Target, translation initiation factor IF-1: MAKKDGAIEVEGRVVEPLPNAMFRIELENGHKVLAHISGKMRQHYIRILPEDRVVVELSPYDLSRGRIVYRYK
Starting binder, a nanobody: QVQLVESGGGSVQAGGSLRLSCAASGSISSIVYMGWYRQAPGKQRELVAAINLKGNTEYADFVKGRFTISRDNAKNTVYLQMNSLKPEDTAVYYCKAMSLTRGRVRKLIDYWGQGTQVTVSS

The predicted pose of the binder on its target:
Amino acid sequence: MAKKDGAIEVEGRVVEPLPNAMFRIELENGHKVLAHISGKMRQHYIRILPEDRVVVELSPYDLSRGRIVYRYK
Amino acid sequence: QVQLVESGGGSVQAGGSLRLSCAASGSISSIVYMGWYRQAPGKQRELVAAINLKGNTEYADFVKGRFTISRDNAKNTVYLQMNSLKPEDTAVYYCKAMSLTRGRVRKLIDYWGQGTQVTVSS
Repeated sequence: MAKKDGAIEVEGRVVEPLPNAMFRIELENGHKVLAHISGKMRQHYIRILPEDRVVVELSPYDLSRGRIVYRYK
Repeated sequence: QVQLVESGGGSVQAGGSLRLSCAASGSISSIVYMGWYRQAPGKQRELVAAINLKGNTEYADFVKGRFTISRDNAKNTVYLQMNSLKPEDTAVYYCKAMSLTRGRVRKLIDYWGQGTQVTVSS
């Protein structure tokens, strides 16, 4: 899925899973993001656990919600 | 690097109004969020109001329509219009900005102003 409107990628840490395949992510500055796992990661059964390091795709226009697009090893 | 300068604080009677200003300078094109926080003695700093690049606003529940955040992009300044002030609004008010680093995978960096005192007497 192509990025369209200046979406940005930021690193974060998984704090906790939430209902409906959502996750609370904390960025390095402490900002909290609610993110869902990307369709590709879901299709490949990538598990997201507390303390995992991830890359979250955000809009600079809405820093509260994002999409997890990568998990570091 | 971003610098934030607050102004507009002071003393006012309950029911009164104040307008806070926060002027940003430096690497302002990287700013994606600006907002106001406050800290009363013995309490933790708490969000009051924030505004994003799209102009969408967020307010703490205790604001209850009394405060309005706005932005003047030409002056790189955000404002907090504070109406119907109460003694419990007494606090130091801080401006906050979040900026993005350059690069493919980015980080958000916080910048804070020095704070401006607001005192509301009964």

IF-1 is a small bacterial protein that binds the small ribosomal subunit as translation begins. The sequence shown may be one domain of it. Residues are numbered sequentially along each chain, so the nanobody numbers follow no antibody scheme. Every structure and every outcome below is computed by a prediction model; nothing here has been measured in an assay.

The site combines greasy and polar features. Ile8, Val10, Leu27, Val55 and Leu63 offer hydrophobic surface, Glu9, Glu11 and Glu28 bring negative charge, and Asn29, His31, Pro60 and Tyr61 complete the patch. In the starting pose, binder CDR1 residues Val32 and Tyr33 rest on Leu63 of the target. In CDR2, Asn52 hydrogen-bonds to the backbone of Tyr61, near Leu53 and Lys54. CDR3 covers the rest: Met98 sits on His31, Leu100 on Ile8 and Leu108 on Leu27, while Arg104 pairs with Glu9, Lys107 with Glu28, and Asp110 hydrogen-bonds to Asn29.

Each candidate is compared with the best design so far, and its changes are kept only if it is predicted to do better.

## Candidate 1

The changes are N52Y + L53M in CDR2 and I109L in CDR3. Together they are predicted to be deleterious, so the starting design stands. Tyr52 exchanges Asn52's hydrogen bond for contact with the target's Tyr61, Asp62 and Leu63. Met53 keeps Pro60 and reaches Ile8 but leaves Tyr61, and residue 109 stays at the fringe near Asn29. Elsewhere, Met98 loses His31 and Arg104 loses its salt bridge with Glu9. The new CDR2 contacts may not repay those CDR3 losses.

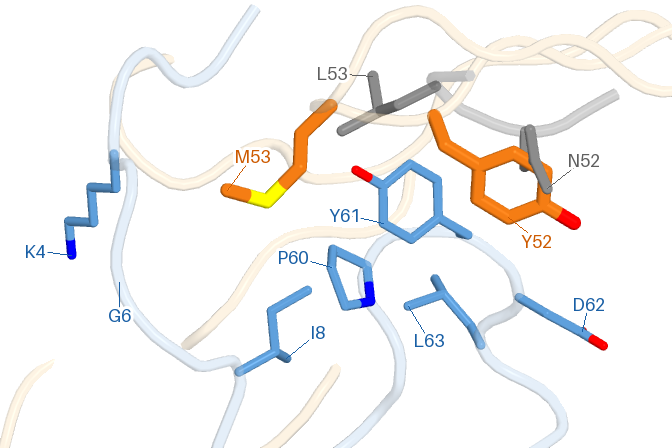
Close-up of N52Y and L53M near target residues Lys4, Gly6, Ile8, Pro60, Tyr61, Asp62 and Leu63, with old side chains gray, new ones orange and the target blue. Each close-up shows one of several predicted models, with close polar atoms joined by dashes; a bond that most other predictions lack is treated as absent in the text.

## Candidate 2

N52F + L108R is predicted to be strongly deleterious, and neither change is kept. Before, Asn52 bonds to the backbone of the target's Tyr61 and Leu108 lies against Leu27. Afterward, the model no longer places the binder with confidence, so no new contacts can be read. A likely factor is Arg108, which sets a charge against greasy Leu27, though Phe52 also gives up a hydrogen-bonding side chain.

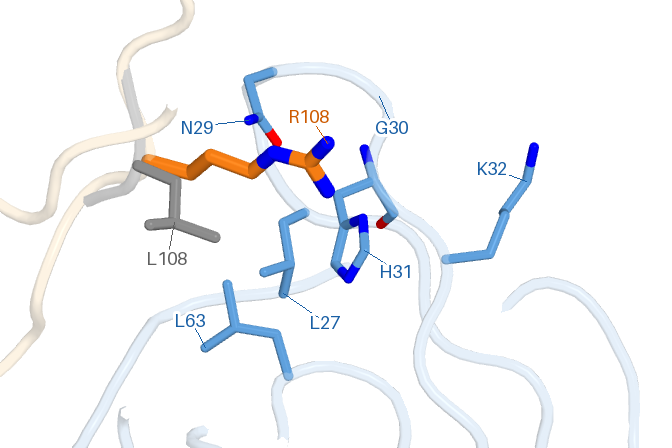
Close-up of L108R, laid onto the earlier design's pose, near target residues Leu27, Asn29, Gly30, His31, Lys32 and Leu63.

## Candidate 3

K54V + L108A is predicted to be beneficial and becomes the best design so far. Val54 still covers the target's Tyr61, now without a charge, and the smaller Ala108 touches both Leu27 and Asn29. Around them, Asn52 also bonds to the backbone of Pro60, Asn56 gains a bond to the backbone of Tyr61, and Leu100 extends to Val10. Leu53 lets go of Pro60 and Tyr61, and Val105 of Val10. The smaller side chains may allow a closer fit, but the two changes are not separated.

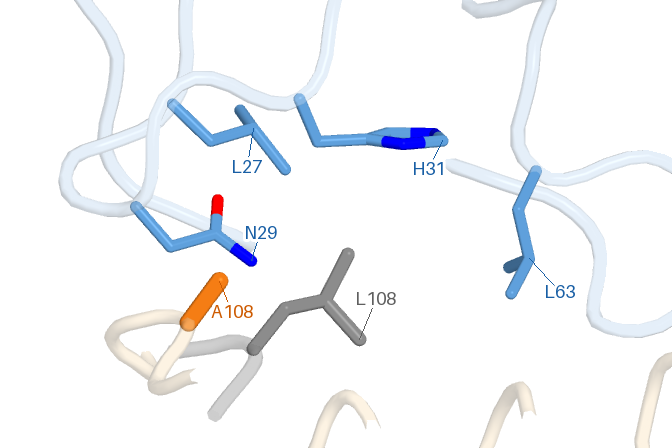
Close-up of L108A near target residues Leu27, Asn29, His31 and Leu63.

## Candidate 4

N56R + L100T is predicted to be strongly deleterious; Asn56 and Leu100 remain. Arg56 loses the hydrogen bond to the backbone of the target's Tyr61 and only grazes that residue. Thr100 likewise has just a marginal hold on Ile8 and Val10, where Leu100 made firm contact. Threonine is smaller and more polar than leucine, which probably suits this greasy pocket less well, but the loss at position 56 may matter as much.

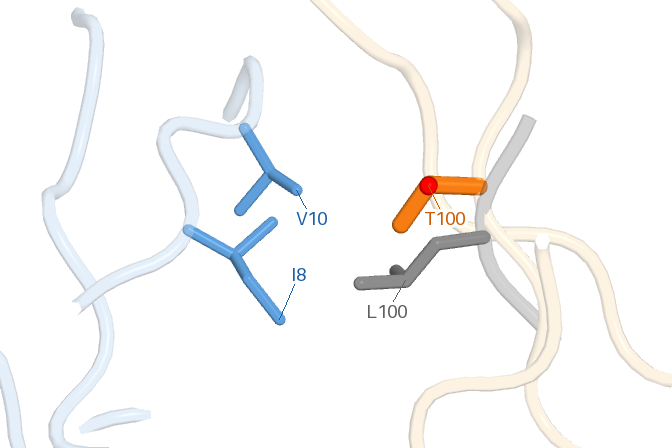
Close-up of L100T near target residues Ile8 and Val10.

## Candidate 5

The trio N52D + V54K + M98E is predicted to be strongly deleterious, and the best design so far is unchanged. In that design, Asn52 bonds to the backbone of the target's Pro60 and Tyr61, Val54 covers Tyr61, and Met98 sits on Asn29 and His31. With the trio, the binder has no reliable placement. Two of the changes, N52D and M98E, add negative charge to a site already rich in glutamate, a plausible source of trouble. Lys54 alone is a less obvious culprit, since the starting design carries it.

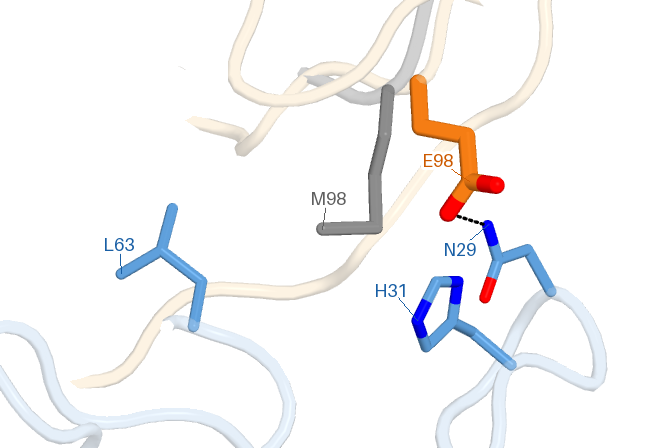
Close-up of M98E near target residues Asn29, His31 and Leu63.

## Candidate 6

N56L + V105F is predicted to be deleterious, so both original residues stay. Leu56 still touches the target's Tyr61 but cannot make the side-chain hydrogen bond that Asn56 makes to its backbone. Phe105 keeps the same partners as Val105, Glu11 and Val55. The lost hydrogen bond is the clearest difference, though the bulk of Phe105 could also contribute.

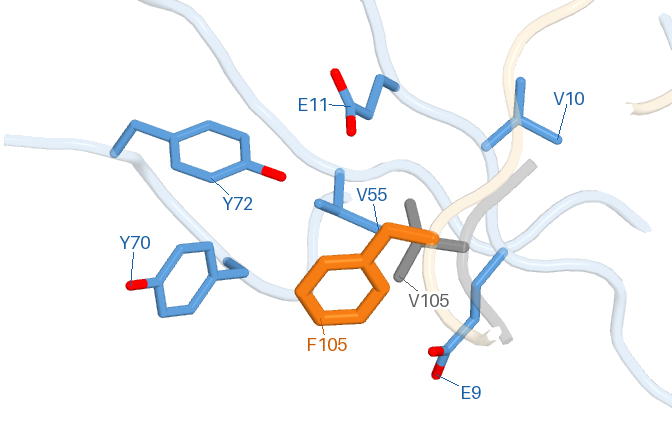
Close-up of V105F near target residues Glu9, Val10, Glu11, Val55, Tyr70 and Tyr72.

## Candidate 7

R104L + I109V, both in CDR3, is predicted to be deleterious and is not carried forward. Arg104 is only loosely near the target's Glu9 in this pose, and Leu104 has no lasting contact at all. Residue 109 remains at the edge of Asn29 either way. Removing a positive charge close to a glutamate is a reasonable explanation, but a modest one given how loose the original contact is.

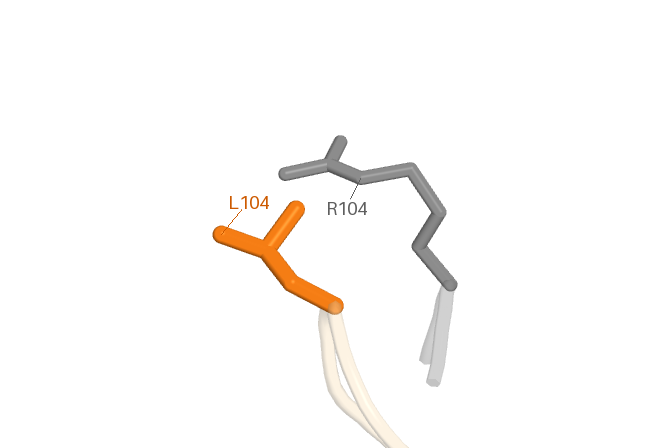
Close-up of R104L, with no target residue close enough to be drawn.

## Candidate 8

Y33E + V54W + D110H, one change in each CDR, is predicted to be strongly deleterious; none is kept. The residues replaced are Tyr33 on the target's Leu63, Val54 on Tyr61, and Asp110, which hydrogen-bonds to Asn29. The model finds no dependable pose for the new version. Glu33 would place a charge against greasy Leu63, which probably hurts, but the other two changes cannot be cleared.

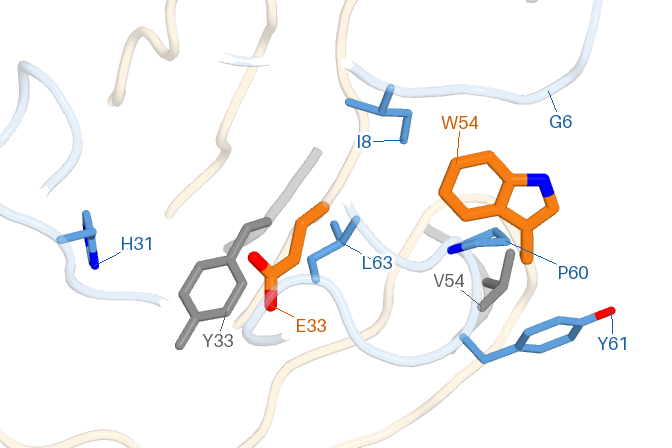
Close-up of Y33E and V54W near target residues Gly6, Ile8, His31, Pro60, Tyr61 and Leu63.

## Candidate 9

V54L + A108L is predicted to be strongly deleterious, leaving Val54 and Ala108 in place. Val54 covers the target's Tyr61, and Ala108 touches Leu27 and Asn29; with both enlarged, confidence in the pose is lost. Leu108 is also the starting residue, and there it sits acceptably on Leu27. It is therefore not unworkable in itself, and the contacts do not show why this pairing fails.

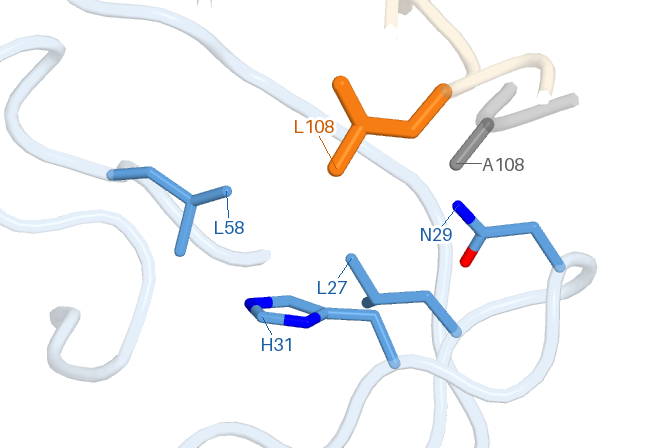
Close-up of A108L near target residues Leu27, Asn29, His31 and Leu58.

## Candidate 10

N52K + V54Y is predicted to be deleterious, and the best design so far holds. Lys52 gives up Asn52's hydrogen bonds to the backbone of the target's Pro60 and Tyr61, and only skims Asp62. Tyr54 covers both Pro60 and Tyr61, more than Val54 does. The whole pose shifts, however, and Tyr33 comes away from Leu63. The larger Tyr54 may drive that shift, but Lys52 changes at the same time.

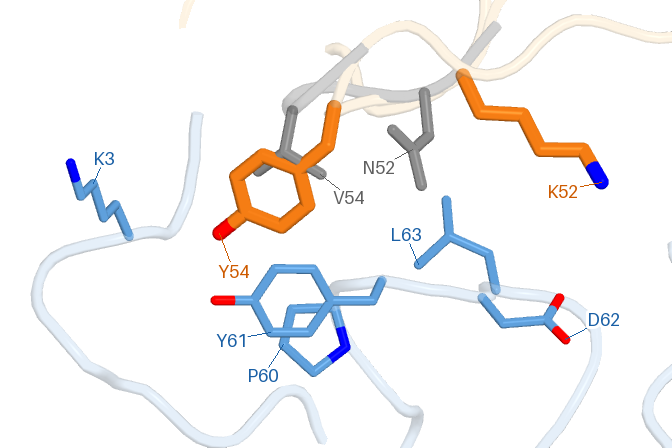
Close-up of N52K and V54Y near target residues Lys3, Pro60, Tyr61, Asp62 and Leu63.

## Candidate 11

S30G + Y33L, both in CDR1, is predicted to be beneficial and is carried forward. Residue 30 has no lasting contact with the target before or after. Leu33 keeps Tyr33's place on the target's Leu63, pairing one aliphatic side chain with another. That match may help, although the contact itself is unchanged and S30G could contribute indirectly.

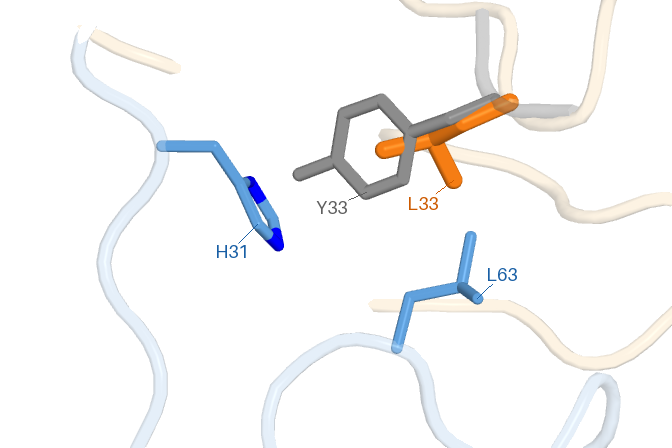
Close-up of Y33L near target residues His31 and Leu63.

## Candidate 12

M34V + N52K + L53V is predicted to be beneficial and becomes the best design so far. Lys52 loses Asn52's hydrogen bonds to the target's backbone but now lies on Tyr61 and Leu63, and neighboring Val54 adds Pro60 to its contact with Tyr61. Residues 34 and 53 have no lasting target contact in either version. Lysine's long hydrocarbon chain can cover greasy surface, which may explain part of the gain.

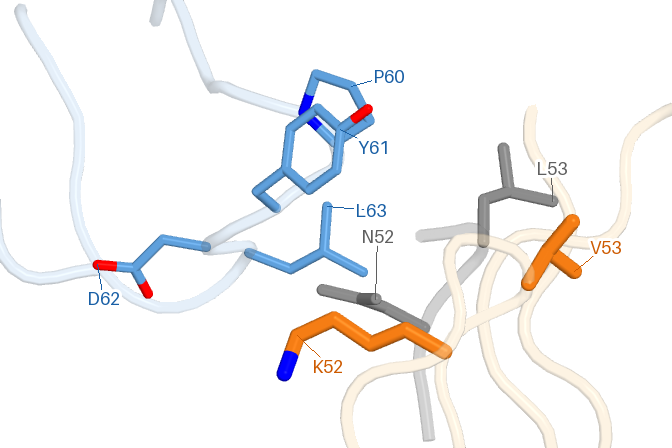
Close-up of N52K and L53V near target residues Pro60, Tyr61, Asp62 and Leu63.

## Candidate 13

V105Q + R106M is predicted to be strongly deleterious, and neither change is kept. Val105 sits on the target's Glu11 and Val55, whereas Gln105 merely brushes His31. Arg106 holds Glu9 and Glu11 through backbone-to-backbone hydrogen bonds; Met106 instead lands on Leu27, His31 and Leu63 in a different pose. Polar Gln105 is probably a poorer partner for Val55, but the pair cannot be untangled.

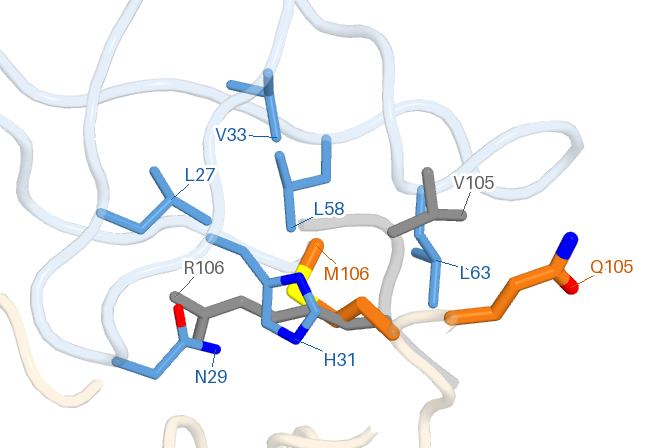
Close-up of V105Q and R106M, with the old binder laid onto the new pose, near target residues Leu27, Asn29, His31, Val33, Leu58 and Leu63.

## Candidate 14

M98Y + R106L + K107H is predicted to be strongly deleterious, so CDR3 stays as it was. Met98 rests on the target's His31, Arg106 makes backbone hydrogen bonds with Glu9 and Glu11, and Lys107 lies against Glu11. The model cannot settle on a pose once all three are replaced. R106L removes a positive charge beside two glutamates, and K107H probably weakens another, which may be part of the cause.

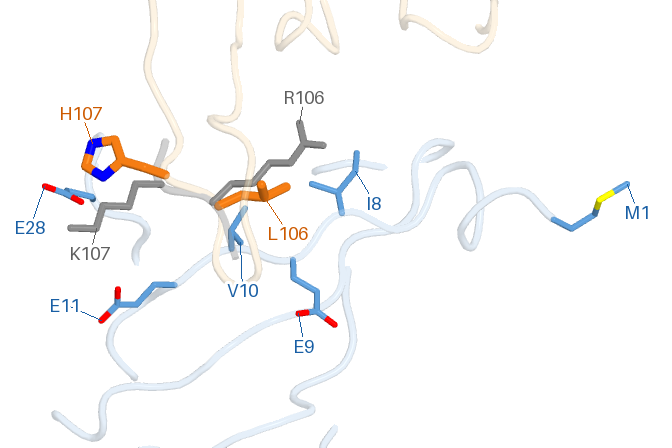
Close-up of R106L and K107H near target residues Met1, Ile8, Glu9, Val10, Glu11 and Glu28.

## Candidate 15

K107P + I109F is predicted to be strongly deleterious and is set aside. Lys107 contacts the target's Glu11, while Ile109 is only marginally near Asn29. Neither replacement can be assessed by its contacts, because the predicted pose is unreliable. Pro107 loses lysine's positive charge next to a glutamate, a likely handicap, though Phe109 may share the blame.

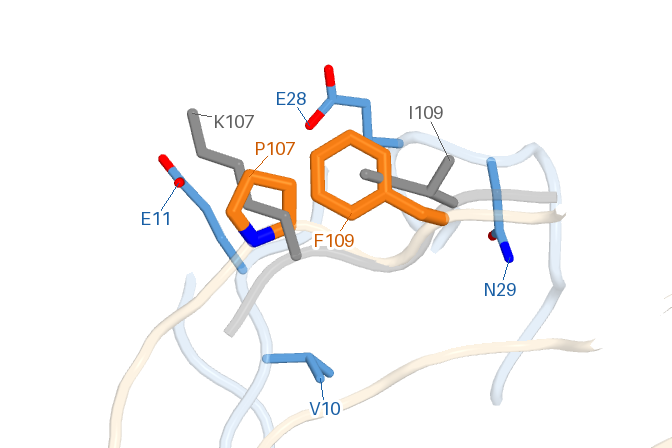
Close-up of K107P and I109F near target residues Val10, Glu11, Glu28 and Asn29.

## Candidate 16

N56Y + M98Y + V105H is predicted to be strongly deleterious, despite several added contacts. Tyr98 reaches the target's Leu63 as well as His31, and His105 adds Tyr70 and a hydrogen bond to Tyr72 while keeping Glu11 and Val55. Against this, Tyr56 loses Asn56's hydrogen bond to the backbone of Tyr61, and Arg104 loses its salt bridge with Glu9. Those polar losses may outweigh the gains, but the contacts alone do not account for so large a drop.

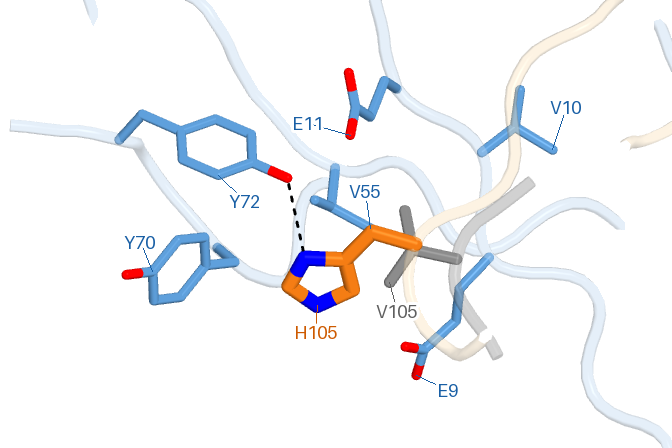
Close-up of V105H near target residues Glu9, Val10, Glu11, Val55, Tyr70 and Tyr72.

## The final design

The overall best is the design from Candidate 12, predicted to be far better than the start. It carries S30G + Y33L + M34V + N52K + L53V + K54V + L108A.

Final binder: QVQLVESGGGSVQAGGSLRLSCAASGSISGIVLVGWYRQAPGKQRELVAAIKVVGNTEYADFVKGRFTISRDNAKNTVYLQMNSLKPEDTAVYYCKAMSLTRGRVRKAIDYWGQGTQVTVSS

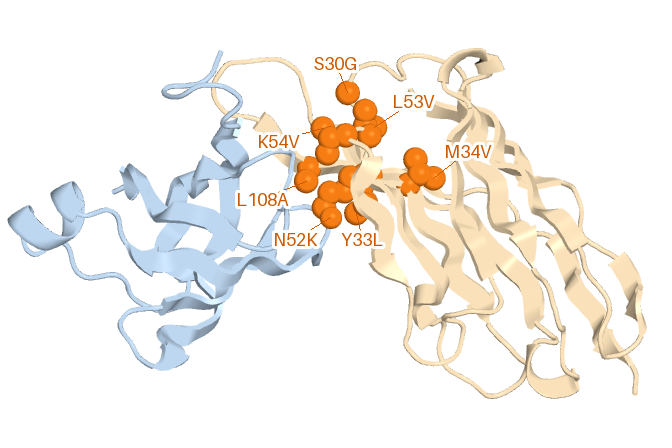
The whole final complex, with the target pale blue, the binder pale orange and the side chains that differ from the start shown as orange spheres.

## What this target wants from a binder

The predictions favor a CDR3 that keeps its mix of greasy and positively charged residues. Met98 on His31 and Leu100 on Ile8 and Val10 call for uncharged, hydrophobic side chains. Val105 suits Glu11 and Val55; Phe, Gln and His there all appear in losing candidates. Arg104 and Lys107 face glutamates, so positive charge is worth keeping, and Arg106 holds Glu9 and Glu11 through its backbone. Asp110 is best left bonded to Asn29. At position 108, Ala does well beside Leu27 and Asn29, and Arg looks risky.

In CDR2, a small greasy Val54 on Pro60 and Tyr61 is favored over the Lys, Leu, Trp and Tyr tried there. Asn56 should keep its hydrogen bond to the backbone of Tyr61, which Arg, Leu and Tyr all lose. Lys52 works beside Val54 but not alongside Tyr54, so its value depends on its surroundings. In CDR1, Val32 covers Leu63, and Leu33 is favored over Tyr33, while Glu33 is best avoided.

Most of these lessons come from changes made together, so they are leanings, not proof about single residues. The broadest caution is against adding negative charge to this glutamate-rich site, or trading an established polar bond for extra bulk.